Q: On diadenosine tetraphosphate hydrolase from an unclassified Streptomyces, the binding site has one especially distinctive feature: a tryptophan on a loop, within a nanobody's reach. The two chains are these, each numbered sequentially from its first residue.
Target sequence: MTADWRMDRIGAALKGETPTVMRRMPSGFAVIGDVQFLPGNSVLLVNQPQVQRLSFLSDMDQLGEAVETACRRLDPAFRRVNLEILGNTDPFLHAHVWPRFEWESADVVGAPVWLYPRERWNDQRFRLGPQHDVLRDAIGGELDRRRSGI
Starting nanobody: QVQLQESGGGLVQAGGSLRLSCAASGGTSGRVFMGWFRQAPGKEREFVAASNLVFGVNYYADSVRGRFTISRDNAKNTVYLEMNSLKPEDTAVYYCAADLGRGRPVTTLDNYDFWGQGTQVTVSS

In silico complex, binder last:
Amino acid sequence: MTADWRMDRIGAALKGETPTVMRRMPSGFAVIGDVQFLPGNSVLLVNQPQVQRLSFLSDMDQLGEAVETACRRLDPAFRRVNLEILGNTDPFLHAHVWPRFEWESADVVGAPVWLYPRERWNDQRFRLGPQHDVLRDAIGGELDRRRSGI
Amino acid sequence: QVQLQESGGGLVQAGGSLRLSCAASGGTSGRVFMGWFRQAPGKEREFVAASNLVFGVNYYADSVRGRFTISRDNAKNTVYLEMNSLKPEDTAVYYCAADLGRGRPVTTLDNYDFWGQGTQVTVSS
């Protein structure tokens, strides 16, 4: 895993050039994640050094709700989302939204996503691809609905 | 309009195996589930198996779990049903089905918007 590569993608998002941005939000960008072994994995990236905590938390909640609504509609095994702010390795504020599902294996279903085996993170079958377009469109649509009030 | 074409049905002896294929064509975007139902003579059409094309997970009726395996080839817009350890009770017309991601239960007929013409599977004792 290379944090530098991720930081380059954030720079592209700030310019509106990255293909993974779903929507701009008041505190930054909602992006679809590179790894989709838990499909719907999304990230709120903050592009402003002076962002207010409440604005960031509001955006994180909105993204979490959008992911939850989309995943619940598209997979009957959807359980809940995990909302995570873990600032130990990256120098910028961001939040992860991880959908969790009944079909996860017993040895990981109760664990934080970061305990998933390394082989899962590297498995090309779970990289973001065209098969996830339905899901990213659904999440984006939910973000649009919530901005307009319904 | 989505069109579904099944193939691979036939006559097989109990304990044998068959592989069904279902190719989708004609506007395949937006599909979430593709799968199989079957209808035996005098019975209602029943769920067999489906694959969630977005999440990559598979669902099976209890009567086929462990014997049937659904798989997919997204590049060919095709799903497969490997049927092993076949029993006379598996004799039916097998129908391929696909939905448009409306969020209805995966095992119910009204989740699925498109249907194939069906392929006969006959298992002799």
């Amino acid at each position: 895993m290379t944090a530098d590569w991720r930081m380059d993608r954030i720079g592209a998002a700030l310019k509106g050039e990255t293909p993974t941005v779903m929507r701009r939000m008041p505190s930054g960008f909602a992006v679809i994640g590179d790894v989709q072994f838990l499909p719907g994995n999304s990230v709120l990236l903050v592009n402003q050094p002076q962002v207010q905590r409440l604005s960031f938390l509001s955006d994180m909640d909105q993204l979490g709700e959008a992911v939850e609504t989309a995943c619940r509609r598209l997979d009957p095994a959807f359980r809940r989302v995990n909302l995570e702010i873990l600032g130990n390795t990256d120098p910028f504020l961001h939040a992860h939204v991880w959908p969790r599902f009944e079909w996860e294996s017993a040895d990981v279903v109760g664990a934080p996503v970061w305990l998933y085996p390394r082989e899962r993170w590297n498995d090309q079958r779970f990289r973001l691809g065209p098969q996830h377009d339905v899901l990213r469109d659904a999440i984006g649509g939910e973000l649009d609905r919530r901005r307009s009030g319904i | 309009q989505v069109q579904l074409q099944e193939s691979g049905g036939g006559l097989v002896q109990a304990g044998g195996s068959l592989r069904l294929s279902c190719a989708a064509s004609g506007g395949t975007s937006g599909r979430v589930f593709m799968g199989w139902f079957r209808q035996a003579p005098g019975k209602e059409r029943e769920f067999v198996a489906a694959s969630n094309l977005v999440f990559g997970v598979n669902y099976y009726a209890d009567s086929v779990r462990g014997r049937f395996t659904i798989s997919r080839d997204n590049a060919k817009n095709t799903v497969y049903l490997e049927m092993n350890s076949l029993k006379p009770e598996d004799t039916a017309v097998y129908y391929c089905a696909a939905d448009l991601g409306r969020g209805r239960p995966v095992t119910t007929l009204d989740n699925y918007d498109f249907w194939g013409q069906g392929t006969q599977v006959t298992v002799s004792s």
What surrounds that tryptophan, and how does the starting nanobody meet it?

A: The tryptophan is the target's Trp103, and the binder's Val57 packs against it. Nearby, the binder's Phe55 sits among the target's Pro39, Cys71, Leu74, Asp75, Phe101 and Leu135, while its Val54 rests on Val134 and Leu135. The site also has polar features: Asp75, which hydrogen-bonds to the binder's Tyr59, and the neighbouring arginines Arg72 and Arg73. The structures here are predicted, and whether a substitution helps, hurts or leaves binding alone is also a computed judgement, not a measurement.

Q: Begin with G101L. Gly101 is in the binder's CDR3 and has no side chain; its backbone hydrogen-bonds to the target's Arg73. What does leucine do?

A: The mutant is about as likely to bind as the starting design, by the model, so the start remains the running best. Leu101 packs on Leu74 and Val134 in place of the backbone bond, and Asn52 gains a hydrogen bond to Asp75, but Phe33 lets go of Pro76. Perhaps the gains and losses roughly cancel.

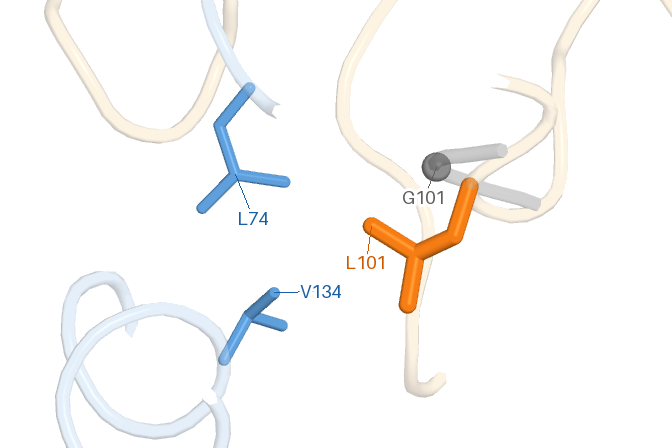
G101L in close-up, with the old side chain gray, the new one orange, and the target's Leu74 and Val134 blue. These views use one predicted model apiece and draw its polar contacts as dashes; some don't hold up in repeat predictions, and the text doesn't count them.

Q: Now two CDR2 substitutions together, N52Y and V54M. The side chain of Asn52 hydrogen-bonds to the backbone of the target's Leu74, and Val54 packs on Val134 and Leu135. How does this mutant fare?

A: By the model, it is much less likely to bind, and the running best stays put. No reliable placement emerges, so new contacts can't be read. Both new side chains are larger than the old ones, which may crowd the site, but the pair doesn't show which one matters.

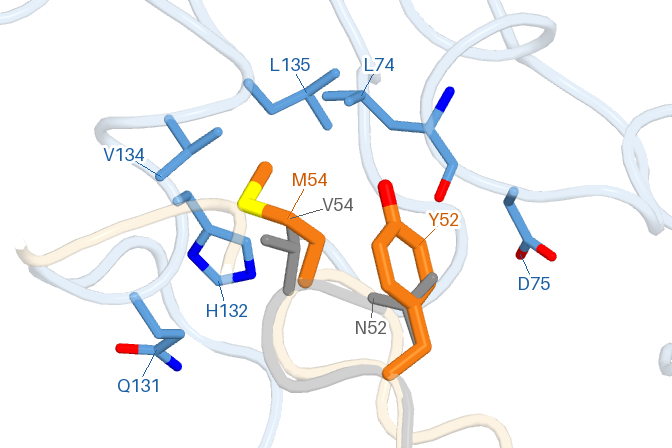
N52Y and V54M, laid onto the earlier design's pose beside the target's Leu74, Asp75, Val134 and Leu135.

Q: What about R31P with F55L? Arg31, in CDR1, only grazes the target's Val134, whereas Phe55 fills the pocket described at the outset.

A: This mutant is also much less likely to bind, by the model, and is not carried forward. Its pose is too uncertain to interpret. Leucine lacks the aromatic ring that Phe55 places among so many target residues, a plausible cause, though proline's stiffness in CDR1 could contribute too.

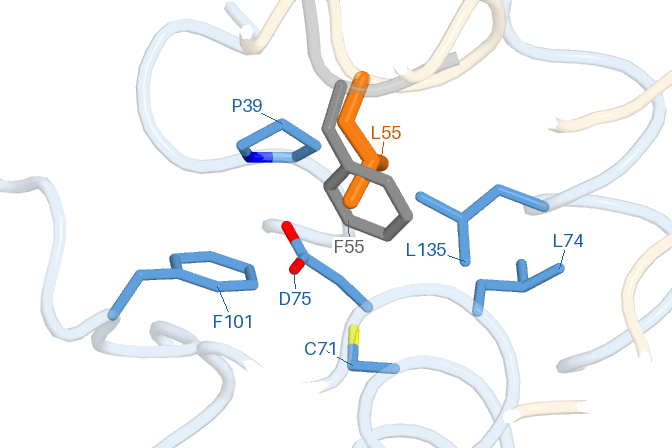
F55L in close-up, with the target's Pro39, Cys71, Leu74, Asp75, Phe101 and Leu135.

Q: Suppose position 52 becomes phenylalanine instead, again with methionine at 54: N52F and V54M. The old residues are still Asn52, bonded to Leu74's backbone, and Val54, on Val134 and Leu135.

A: The model again makes binding much less likely, and the running best is unchanged. The prediction offers no trustworthy contacts. Phenylalanine can't replace asparagine's hydrogen bond, and it is bulkier; still, V54M is present in both pairs, so the blame can't be assigned.

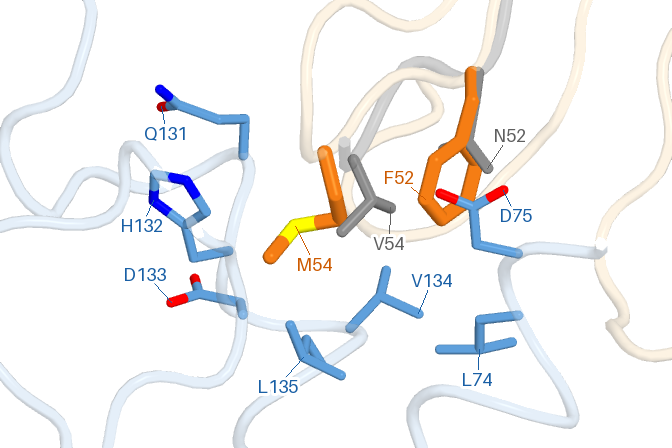
N52F and V54M, laid onto the earlier design's pose near the target's Leu74, Asp75, Val134 and Leu135.

Q: R31I and G103V come together. Arg31 grazes the target's Val134, and Gly103, in CDR3, makes only slight contact with Arg73. What happens?

A: This mutant is more likely to bind, by the model, and becomes the running best. Oddly, neither new residue holds a steady contact with the target. The visible gain is elsewhere: Asn52 now hydrogen-bonds to Asp75. The contacts don't explain how the substitutions bring that about, or which one does.

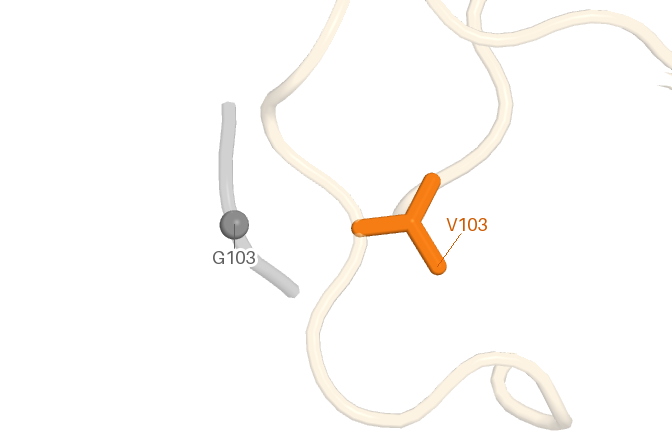
G103V, with the old binder laid onto the new pose; no target residue is close enough to be drawn.

Q: With Ile31 and Val103 in place, consider V54H and F55I. Val54 packs on Val134 and Leu135, and Phe55 still occupies its pocket between Pro39 and Leu135.

A: Binding becomes much less likely, by the model, so neither substitution is kept. The modelled pose can't be trusted in detail. Histidine is more polar than valine, a poor match for Val134 and Leu135, and isoleucine gives up the aromatic ring; either could do the harm.

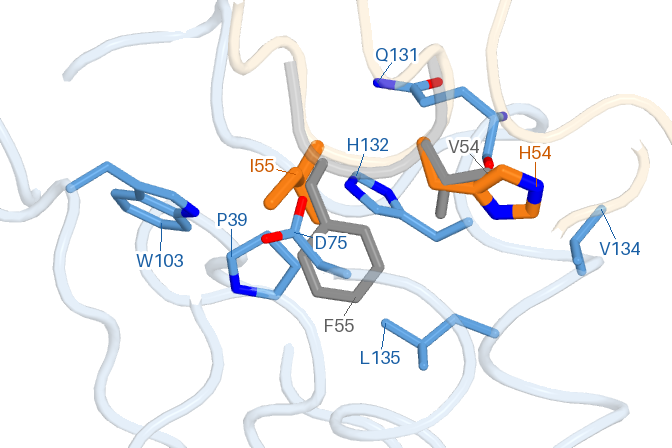
V54H and F55I, laid onto the earlier design's pose around the target's Pro39, Trp103, Val134 and Leu135.

Q: Next, I31L with Y112M. Neither Ile31 in CDR1 nor Tyr112 in CDR3 has a steady contact with the target. Can residues like these matter?

A: Apparently so: the mutant is more likely to bind, by the model, and becomes the running best. Leu31 just grazes Val134, and Met112 still touches nothing steadily. Elsewhere, Tyr59 packs on Ala77, Pro105 packs on Arg73, and the backbones of Val106 and Arg73 form a hydrogen bond. The effect may be indirect, through the shape of the loops, but the two substitutions aren't separated.

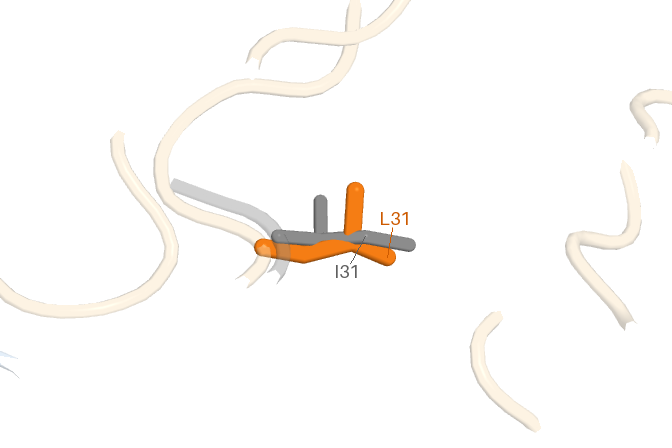
I31L in close-up; no target residue is close enough to be drawn.

Q: Try V54L and V103Y on that design. Val54 now packs on the target's Val134, and Val103 lightly touches Arg73.

A: The mutant is much less likely to bind, by the model, and the running best holds. Leu54 reaches both Leu74 and Val134, yet Phe55 loses its packing on Cys71 and Leu74, and Tyr103 finds no steady partner. Perhaps the larger residue at 54 disturbs its neighbour Phe55, though V103Y could share the blame.

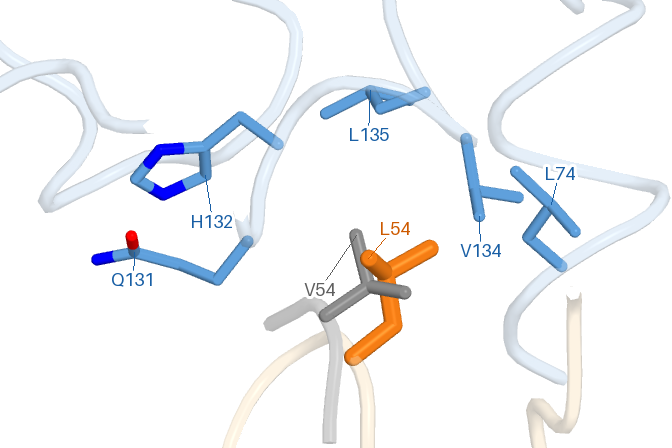
V54L in close-up, with the target's Leu74, Val134 and Leu135 among the residues drawn.

Q: L109V is a single, modest trim in CDR3. Leu109 makes slight contact with the target's Pro76. Is the difference noticeable?

A: Yes. The mutant is less likely to bind, by the model, and is set aside. Val109 has no steady contact, and the backbone bond between Val106 and Arg73 disappears as well. Valine is shorter than leucine, so it probably can't reach Pro76 as well.

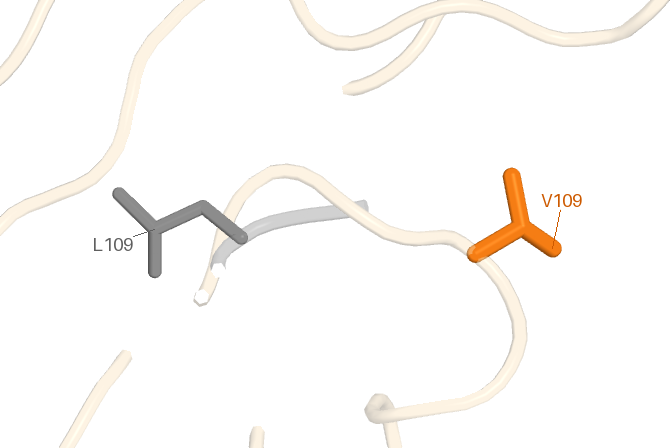
L109V, with the old binder laid onto the new pose; no target residue is close enough to be drawn.

Q: And V32F, also alone? Val32, in CDR1, packs on the target's Leu74.

A: By the model, this mutant is much less likely to bind, and Val32 stays. The pose is too unsure to show what Phe32 touches. A likely reason is size: phenylalanine is also hydrophobic, but much bulkier than valine.

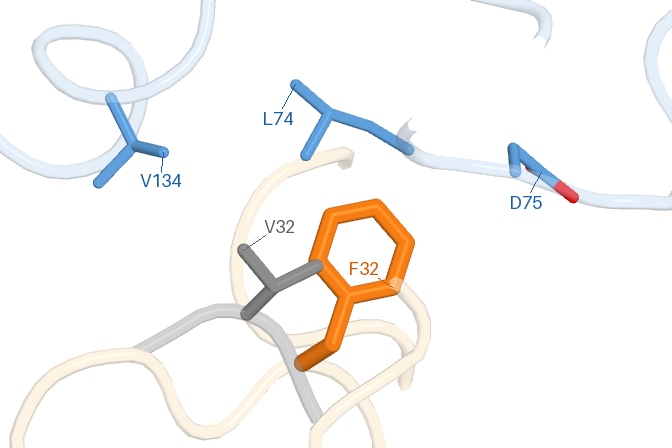
V32F in close-up, with the target's Leu74, Asp75 and Val134.

Q: G101L can be revisited on the current running best, which carries Leu31, Val103 and Met112. Gly101 again offers only its backbone hydrogen bond to Arg73.

A: Here the mutant is much more likely to bind, by the model, and becomes the running best. Leu101 packs on Arg73, Leu74 and Val134. Tyr59 adds packing on Asp75, while Pro105 and the backbone bond of Val106 shift from Arg73 to Arg72. Phe55 loses Cys71, and Tyr59 loses Ala77. The added hydrophobic side chain probably helps, and the contrast with the first attempt suggests that its value depends on the surrounding residues.

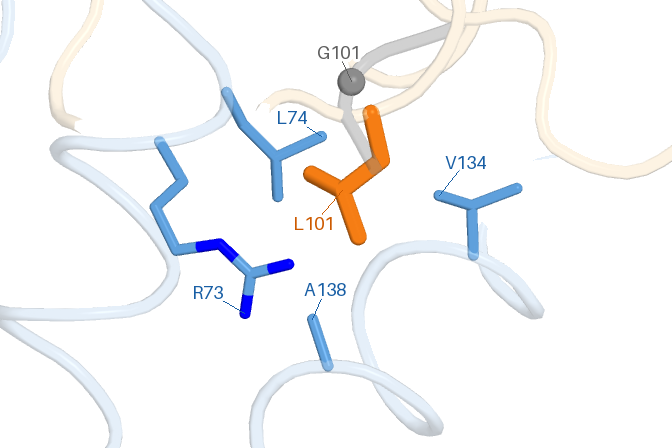
G101L on the later design, with the target's Arg73, Leu74, Val134 and Ala138.

Q: Now Y59E and P105G. Tyr59 hydrogen-bonds to the target's Asp75 and packs on Asp75 and Pro76; Pro105 packs on Arg72.

A: The mutant is much less likely to bind, by the model, and the running best remains. No dependable contacts can be described. Glutamate would put a negative charge near Asp75, also negative, which is a probable source of trouble; losing proline's side chain beside Arg72 may add to it.

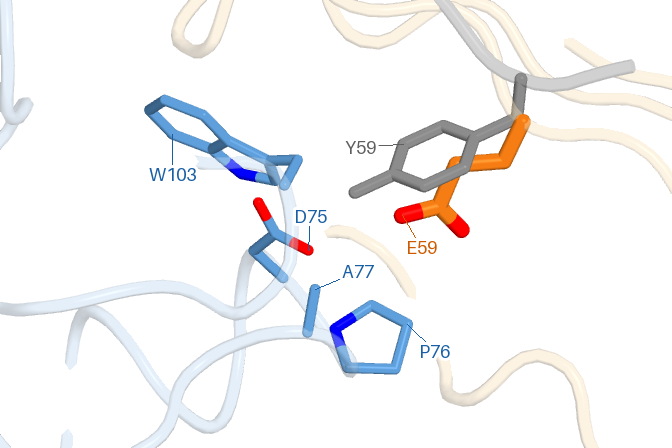
Y59E in close-up, with the target's Asp75, Pro76, Ala77 and Trp103.

Q: What of V54F and V106I? Val54 packs on Val134. Val106 packs on Arg73 and Pro76, and its backbone hydrogen-bonds to that of Arg72.

A: Binding is much less likely, by the model, and both substitutions are dropped. The interface isn't resolved well enough to list replacements. Both side chains grow, with phenylalanine the larger step, so crowding is a reasonable guess, without proof of where it occurs.

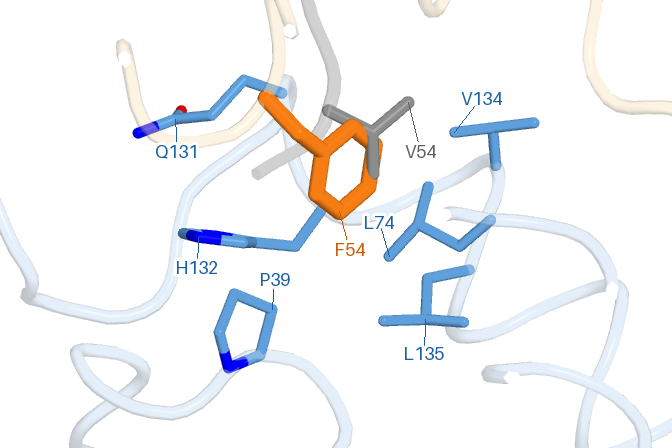
V54F in close-up, with the target's Pro39, Leu74, Val134 and Leu135 among the residues drawn.

Q: R102W and V103L alter two adjacent CDR3 residues. Arg102 hydrogen-bonds to the target's Arg73 through its backbone, and Val103 brushes the same residue.

A: The mutant is much less likely to bind, by the model, and isn't adopted. Trp102 only brushes Arg73, and Leu103 has no steady contact. Thr107 gains a hydrogen bond to Arg73's backbone, but Leu101 loses Val134, Pro105 loses Arg72, and Val106 loses its backbone bond to Arg72. The bulkier pair may shift the loop.

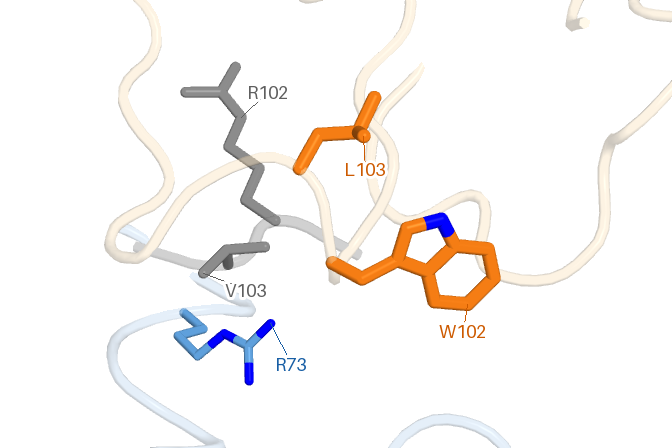
R102W and V103L in close-up, beside the target's Arg73.

Q: Then V54Q with V57W, where Val54 packs on Val134 and Val57 on the distinctive Trp103.

A: Again the mutant is much less likely to bind, by the model, and the running best is kept. Its placement is too doubtful to read. Glutamine brings polarity to a hydrophobic contact, and tryptophan is far larger than valine; either may be at fault.

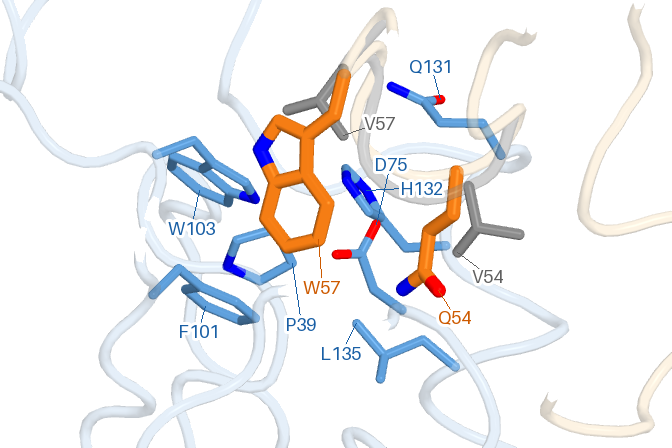
V54Q and V57W, laid onto the earlier design's pose near the target's Pro39, Phe101, Trp103 and Leu135.

Q: Finally for position 54, V54L by itself. Val54 packs on Val134. Does leucine work without a partner?

A: No: the mutant is much less likely to bind, by the model, and valine stays. Leu54 still packs on Val134, but Leu101 no longer does. Leucine's extra size may push Leu101 aside. This time the drop belongs to V54L alone.

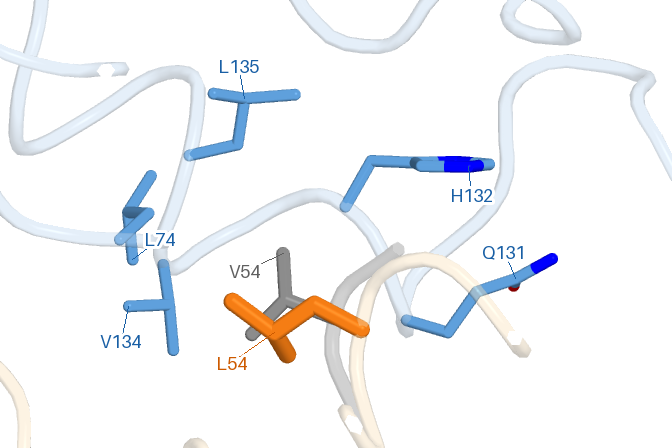
V54L alone in close-up, with the target's Leu74, Val134 and Leu135 among the residues drawn.

Q: Which design is the overall best?

A: It is the one with Leu31, Leu101, Val103 and Met112, much more likely to bind than the starting design, by the model.
Final nanobody: QVQLQESGGGLVQAGGSLRLSCAASGGTSGLVFMGWFRQAPGKEREFVAASNLVFGVNYYADSVRGRFTISRDNAKNTVYLEMNSLKPEDTAVYYCAADLLRVRPVTTLDNMDFWGQGTQVTVSS

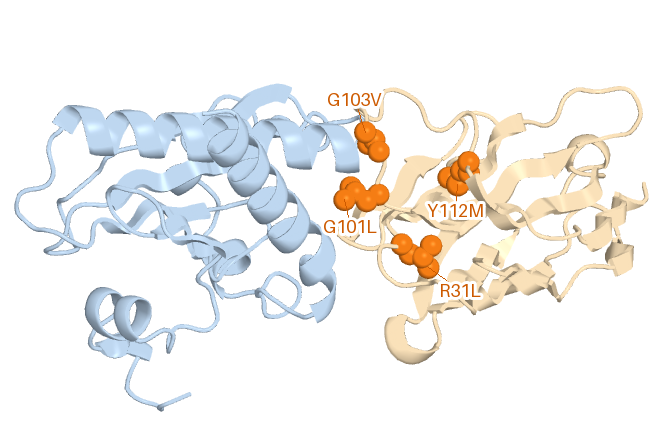
The whole final complex, with the target pale blue, the binder pale orange, and the side chains that differ from the start as orange spheres.

Q: So what does this target want from a binder?

A: The predictions favor a compact hydrophobic surface with a few well-placed polar contacts. At 54, they favor valine against Val134: every replacement tried is larger and fares much worse, though only leucine is tested alone. Val32, beside Leu74, likewise shouldn't become phenylalanine. At 55, an aromatic ring suits the pocket from Pro39 to Leu135; leucine and isoleucine appear only in failing pairs. Val57 covers Trp103, and tryptophan there is doubtful.

For polar contacts, keep Asn52 for Leu74's backbone and Asp75, and Tyr59 for Asp75; avoid bulky aromatics at the first and, probably, negative charge at the second. In CDR3, leucine at 101 is favored in the later design, leucine at 109 is better than valine, and the backbone contacts of 102 and 106 with the arginines seem worth protecting. The benefits of Leu31, Val103 and Met112 come from paired substitutions, so their separate shares remain unknown.